User: The target is the beta-barrel protein YwiB.

Target sequence: MPDKRSVTVSFQSWQQEGAQQSILSGELYKLRSGWTLIYREPPDENGIETINTLFVHENEIRLRRRGTIFLEQSFREGATLPGKMETPYGSHDVEALTSLLEIELSDSGGVIEWKYDLLMQDQEVGSFHVRLDIQEEQAG

Starting minibinder sequence: MDLEYVLVTIIGVLSKVMKIGDEEFMVLLLKILRAVSDARKDPSKEKNVREDVKEAREYAEANNYPEFAEELRELERKIN

In silico complex, binder last:
Amino acid sequence: MPDKRSVTVSFQSWQQEGAQQSILSGELYKLRSGWTLIYREPPDENGIETINTLFVHENEIRLRRRGTIFLEQSFREGATLPGKMETPYGSHDVEALTSLLEIELSDSGGVIEWKYDLLMQDQEVGSFHVRLDIQEEQAG
Amino acid sequence: MDLEYVLVTIIGVLSKVMKIGDEEFMVLLLKILRAVSDARKDPSKEKNVREDVKEAREYAEANNYPEFAEELRELERKIN
């Protein structure tokens, strides 16, 4: 059975106009070859919850985001990797060029931090910097 | 129609909207990008670009995004 832990995820993102921070609930699963982190964003005005599943390996993460938009994107430092966005109106190819990926996880949580440029149709959509601080929830 | 201008403008708006996290607005902007791609292959589909830009602008107005609404209105003027 996978070892499951309830965690608090401090989500930080840096944008041109400053940093944003959110405190989210999640679950951290220890696997034989890595980790899986699941964390949820509050429902939007239409009641649609976004569920993020992050598959974590030694030198690579894969984000699967399911909400109004489906996104699946892998990140590996120094690499440009393909991804896909799906909407009701079709699929869109994306790519992520990752300049930083740091993973520090243990049974009680840790940090995942990455920076990337997102590309669509050979055009840079933007640059993103994301940090997740993952802390096991205390018995409470 | 200047499809390159549409593409660059919509990518700029999309970049800002992605940071806000309004996924419904993102869907509308992505719909425009697909319409641009289709219109490059078939110019008779330029009307779909106009329709999709209008829809995104109406969304911006209805959801209190005045700066995005103004950018999209200016785009509409250029492509009509």

Expert: All structures and outcomes here are computed predictions, not measurements.

User: What does K31I/R34H do to the binder?

Expert: K31 rests against target Y89, and R34 hydrogen-bonds to the backbone of target S91. The modelled interface deteriorates sharply, and the binder has no reliable placement. Losing either contact could be responsible, but the pair cannot be separated.

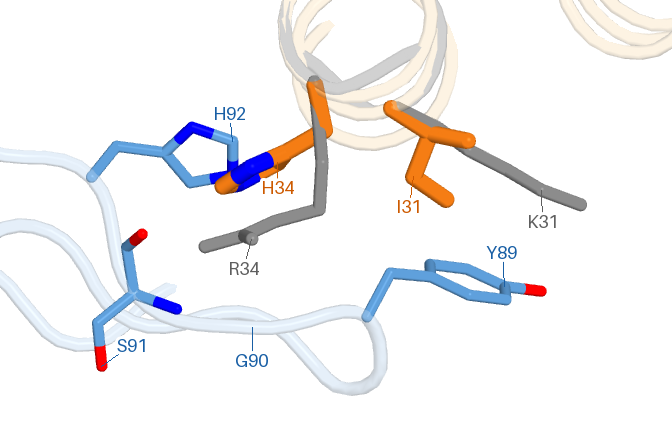
K31I/R34H overlaid on the baseline pose near target Y89 and S91, with old side chains gray, new ones orange and target residues blue. Only one of the repeated predictions is pictured each time, with dashes for its possible hydrogen bonds; some don't hold up in repeat predictions, and the text doesn't count them.

User: What about L30W?

Expert: Binder L30 nestles among target T87, H92 and M120. Predicted affinity is far lower with tryptophan, and no trustworthy pose emerges. The large indole probably overfills a space that suits leucine.

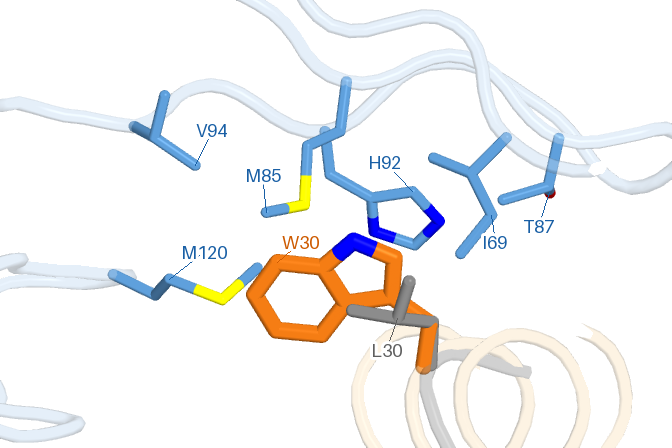
L30W overlaid on the baseline pose among target T87, H92 and M120.

User: And R40Y?

Expert: Binder R40 only grazes target Q121. The modelled interaction gets much weaker, leaving the binder's position uncertain. That slight contact does not explain so large a loss.

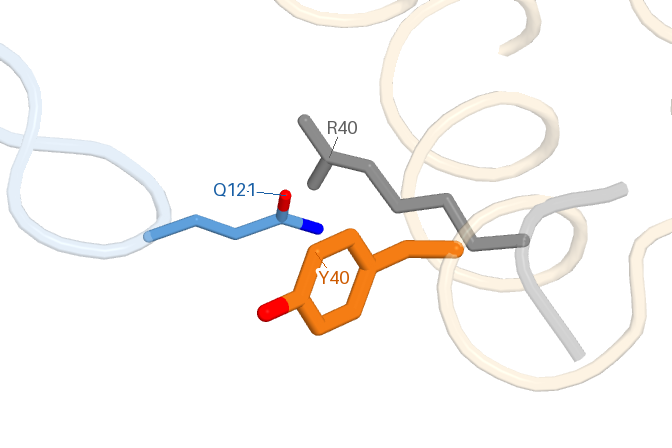
R40Y beside target Q121.

User: How does E23P fare?

Expert: Binder E23 forms a salt bridge with target R65, touches target T68 and hydrogen-bonds to its backbone. Predicted affinity is about the same, so the start remains the baseline. Proline keeps only the T68 packing, while binder L30 gains target M85. The polar contacts may be dispensable, or the added packing may offset their loss.

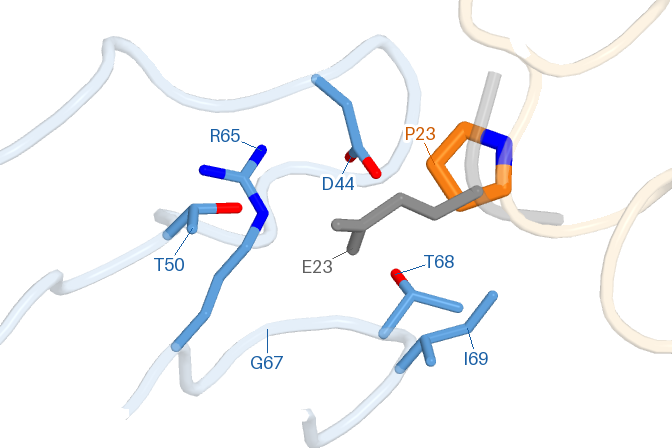
E23P near target R65 and T68.

User: What happens with L14F?

Expert: Binder L14 brushes target M120. The modelled interface holds steady, and the substitution is not kept. Phenylalanine reaches target M85, M120 and V125, so there seems to be room for a ring, though the extra contact brings no evident benefit.

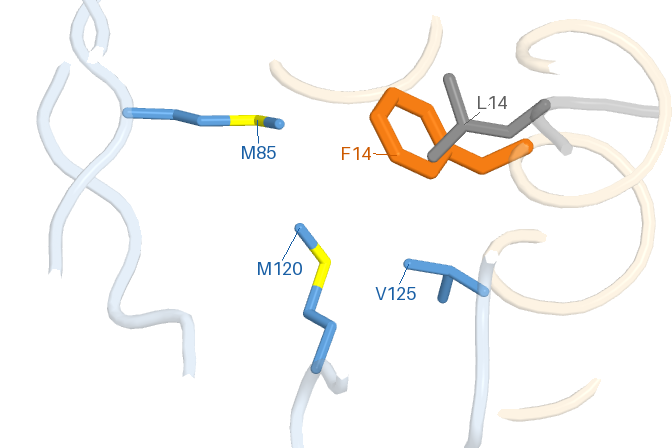
L14F among target M85, M120 and V125.

User: What does the step I11K/L14H give?

Expert: Binder I11 lies against target Q123 and V125, with L14 just reaching target M120. Predicted affinity falls steeply, and the complex has no dependable arrangement. Polar side chains probably suit this largely hydrophobic patch poorly, though neither substitution can be blamed individually.

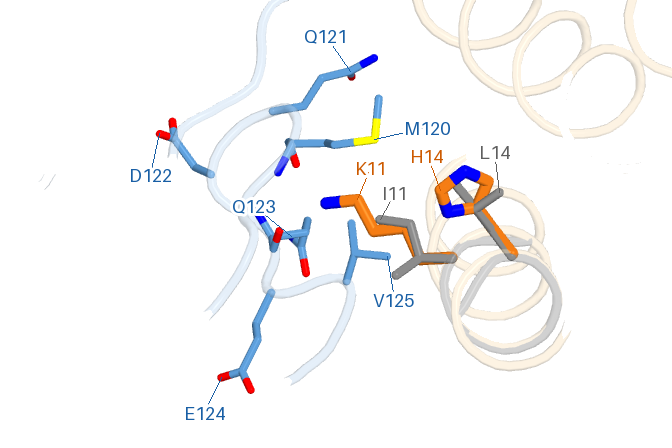
I11K/L14H overlaid on the baseline pose near target M120, Q123 and V125.

User: And M26Y/K31W?

Expert: Binder M26 contacts target I69, and K31 contacts target Y89. This pair makes the modelled interaction far weaker, with no convincing pose. One or both aromatic rings may crowd the surface where the binder's second helix lies.

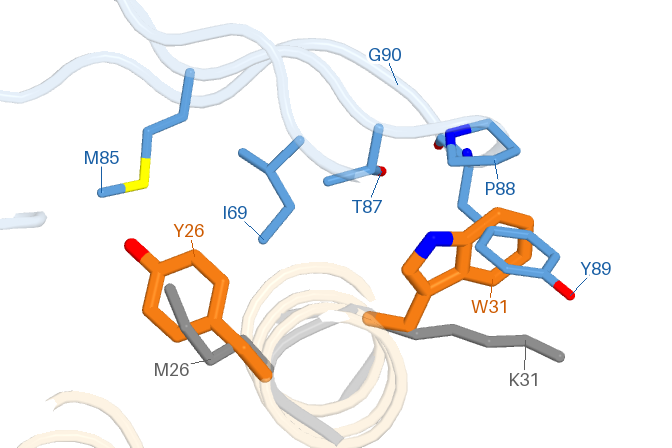
M26Y/K31W overlaid on the baseline pose near target I69 and Y89.

User: What about I11L?

Expert: Binder I11, in the first helix, touches target Q123 and V125. The modelled interface improves, and this variant becomes the baseline. Leucine keeps Q123 but loses V125, while binder L30 picks up target M85. Leucine favors helices more than beta-branched isoleucine does, and its shape may let the binder settle differently.

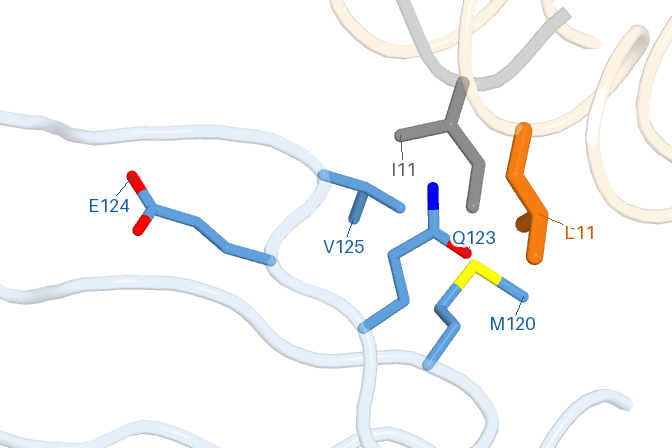
I11L near target Q123 and V125.

User: How does K31D compare with that baseline?

Expert: Binder K31 lies along target Y89. Predicted affinity is much lower, and the binder cannot be placed with confidence. Lysine's long hydrocarbon stem can cover a tyrosine ring, which short, negatively charged aspartate probably cannot do.

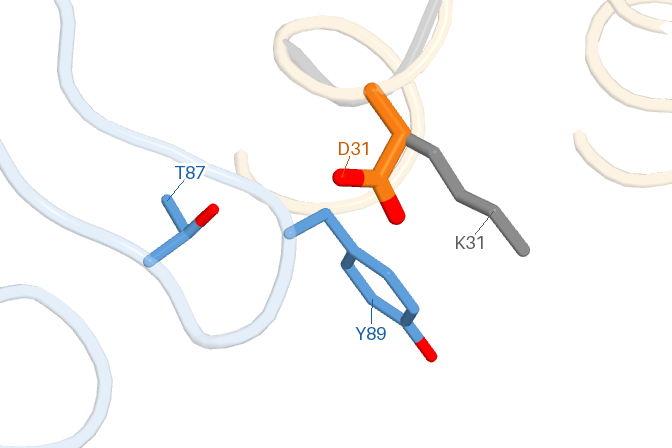
K31D overlaid on the baseline pose near target T87 and Y89.

User: What does I20H/R34K do?

Expert: Binder I20 has no consistent target partner, while R34 hydrogen-bonds to the backbone of target S91. The modelled interaction is essentially unchanged, so neither is kept. H20 also lacks a partner, K34 only skims target Y89 and H92, and binder E23 gains a hydrogen bond to the backbone of target I69. The S91 bond appears nonessential.

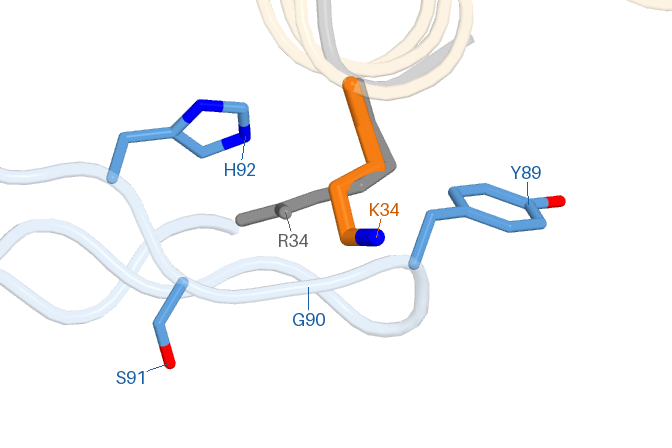
R34K near target Y89, S91 and H92.

User: And G12D?

Expert: Binder G12 makes glancing contact with target Q123. Predicted affinity stays about level, and the baseline stands. Aspartate touches Q123 just as lightly, suggesting a rim position that can accommodate a charge.

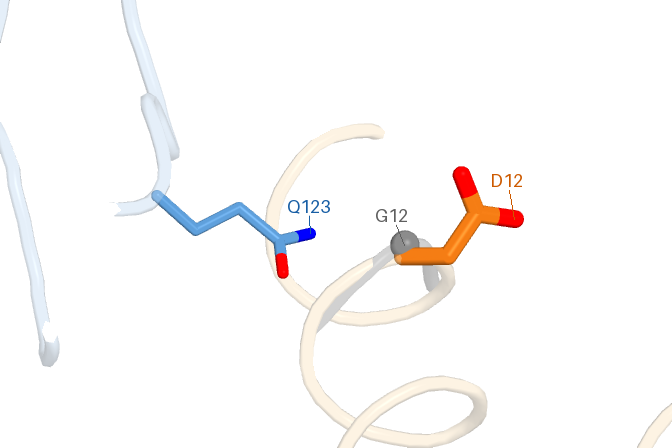
G12D beside target Q123.

User: What comes of I20V/L30R?

Expert: Binder I20 lacks a stable contact, whereas L30 now sits among target M85, T87, H92 and M120. The modelled interface deteriorates badly, with no credible pose. Burying arginine's charge is the likelier cause, although this step does not isolate it.

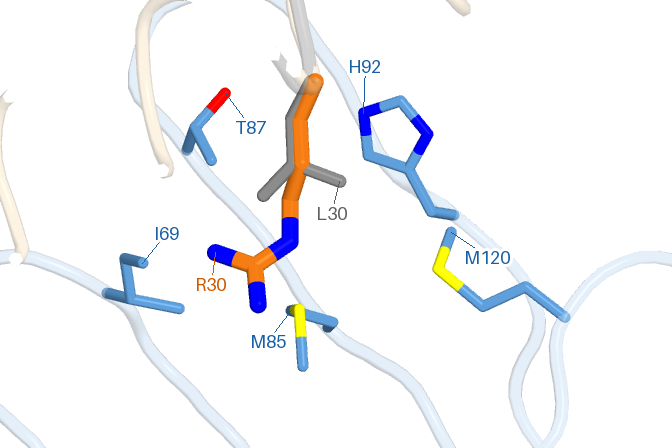
L30R overlaid on the baseline pose among target M85, T87, H92 and M120.

User: What about I20P alone?

Expert: I20 belongs to the binder's first helix and makes no lasting target contact. The modelled interaction becomes far weaker, and the pose is unresolved. Contacts do not explain this. Since histidine is tolerated in the I20H/R34K step, proline may distort the backbone leading into the second helix.

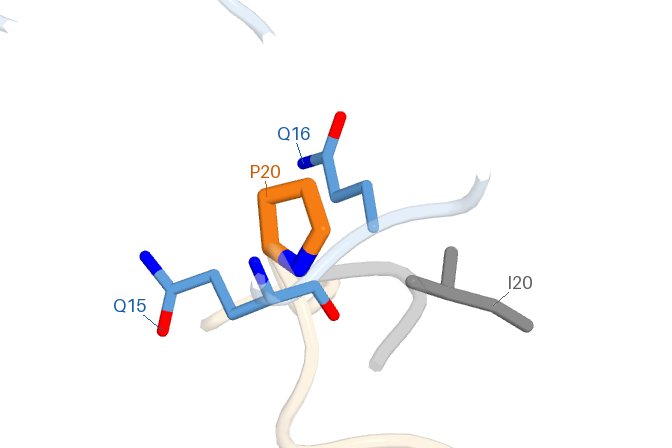
I20P overlaid on the baseline pose near target Q15 and Q16.

User: How does L30G/L33I fare?

Expert: Binder L30 fills the space between target M85, T87, H92 and M120, and L33 grazes the last two. Predicted affinity drops sharply, without a reliable pose. Glycine removes the side chain and can loosen a helix, a plausible cause, though L33I may contribute.

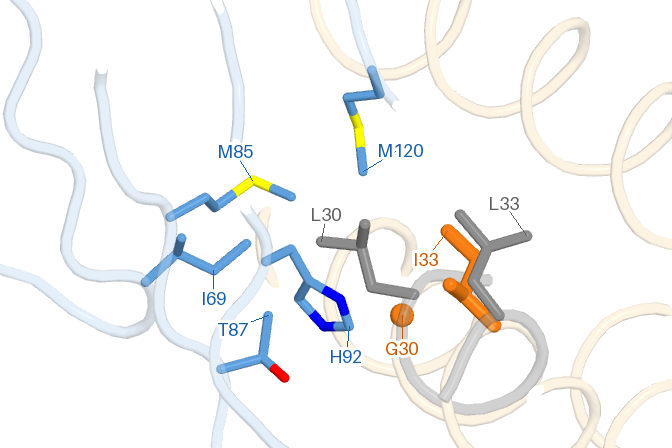
L30G/L33I near target M85, T87, H92 and M120.

User: And L7R?

Expert: Binder L7 leans on target Q121. The modelled interaction gets much stronger, and L7R joins I11L in the baseline. Arginine keeps that packing and adds a hydrogen bond to Q121. Binder L11 and L14 also close onto target M120, and binder E23 bonds to the backbone of target I69. A long hydrogen-bond donor probably suits this polar loop residue and helps seat the first helix.

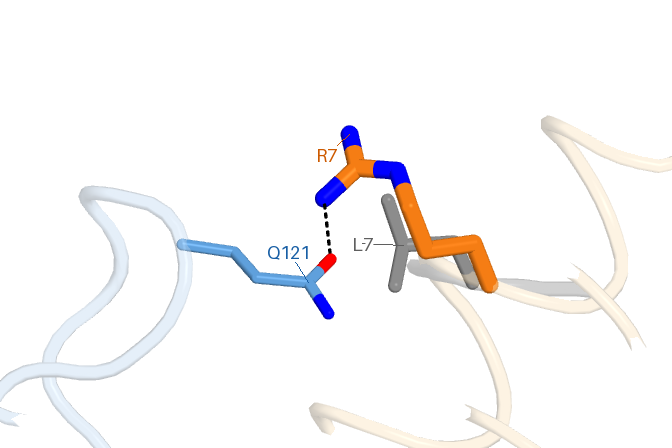
L7R beside target Q121.

User: What does R34L/F68L give?

Expert: In this baseline, binder R34 only skims target Y89, G90, S91 and H92, and F68, in the binder's fourth helix, has no regular target contact. Predicted affinity is higher, so both are carried forward. L34 packs against target Y89, G90 and H92, while L68 still has no partner. Hydrophobic contact with those rings may explain the gain, but an effect of F68L on the fold cannot be excluded.

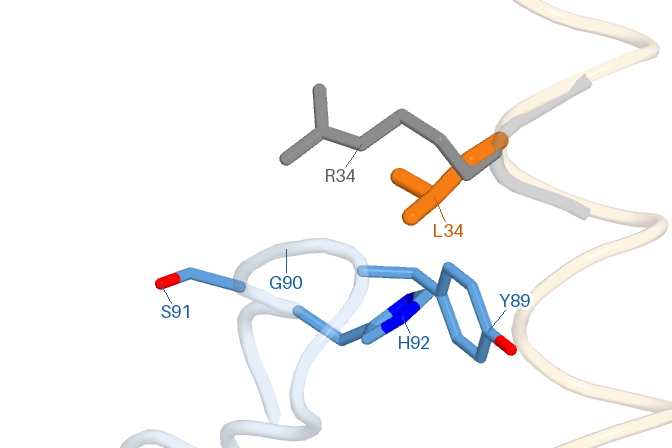
R34L near target Y89, G90 and H92.

User: What about E23W/K31Y?

Expert: Binder E23 pairs with target R65, touches target T68 and bonds to the backbone of target I69, while K31 rests on target Y89. The modelled interface deteriorates greatly, leaving no clear pose. The tolerance of E23P casts suspicion on K31Y, but tryptophan could also be too bulky at position 23.

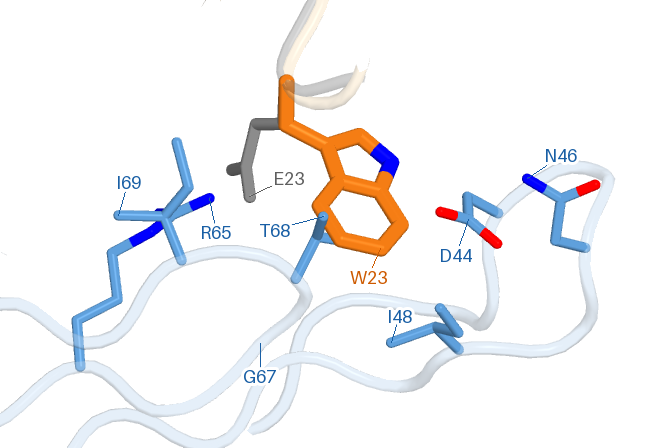
E23W overlaid on the baseline pose near target R65, T68 and I69.

User: Which design ranks best overall?

Expert: L7R/I11L/R34L/F68L does, with a confidently modelled interface and far higher predicted affinity than the start.

Its sequence is: MDLEYVRVTILGVLSKVMKIGDEEFMVLLLKILLAVSDARKDPSKEKNVREDVKEAREYAEANNYPELAEELRELERKIN

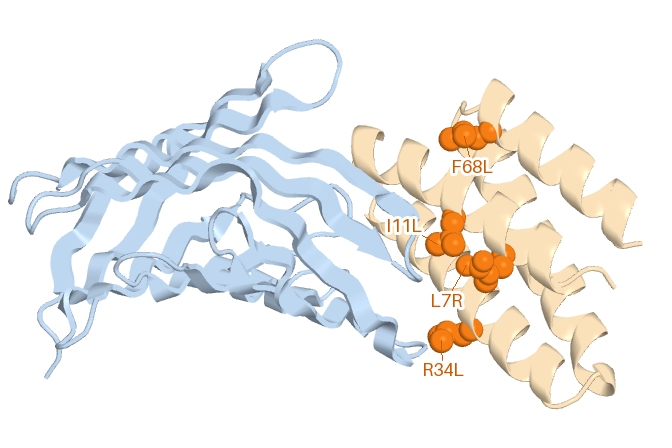
The whole final complex, with the target pale blue, the binder pale orange and side chains that differ from the start as orange spheres.

User: What does this target want from a binder?

Expert: The predictions favor two helices with a hydrophobic center and polar edges. On the binder's first helix, they favor arginine at 7 for target Q121 and leucine at 11. Binder L11, L14 and M18 together cover target M85, L118, M120 and V125, while binder S15 bonds to the V125 backbone.

On the second helix, they favor leucine at 30 among target M85, T87, H92 and M120, and lysine at 31 against target Y89. Binder M26 and V27 supply hydrophobic cover for target I69, and leucine at 34 is favored, at least alongside F68L. At the edge, binder E23 and E24 meet target R65 and N46, though the salt bridge appears optional.

The predictions disfavor tryptophan at binder position 30, aspartate at 31, proline at 20 and tyrosine at 40. Paired substitutions also argue, less firmly, against charge or glycine at 30, polar residues at 11 and 14, and large aromatics at 23, 26 and 31.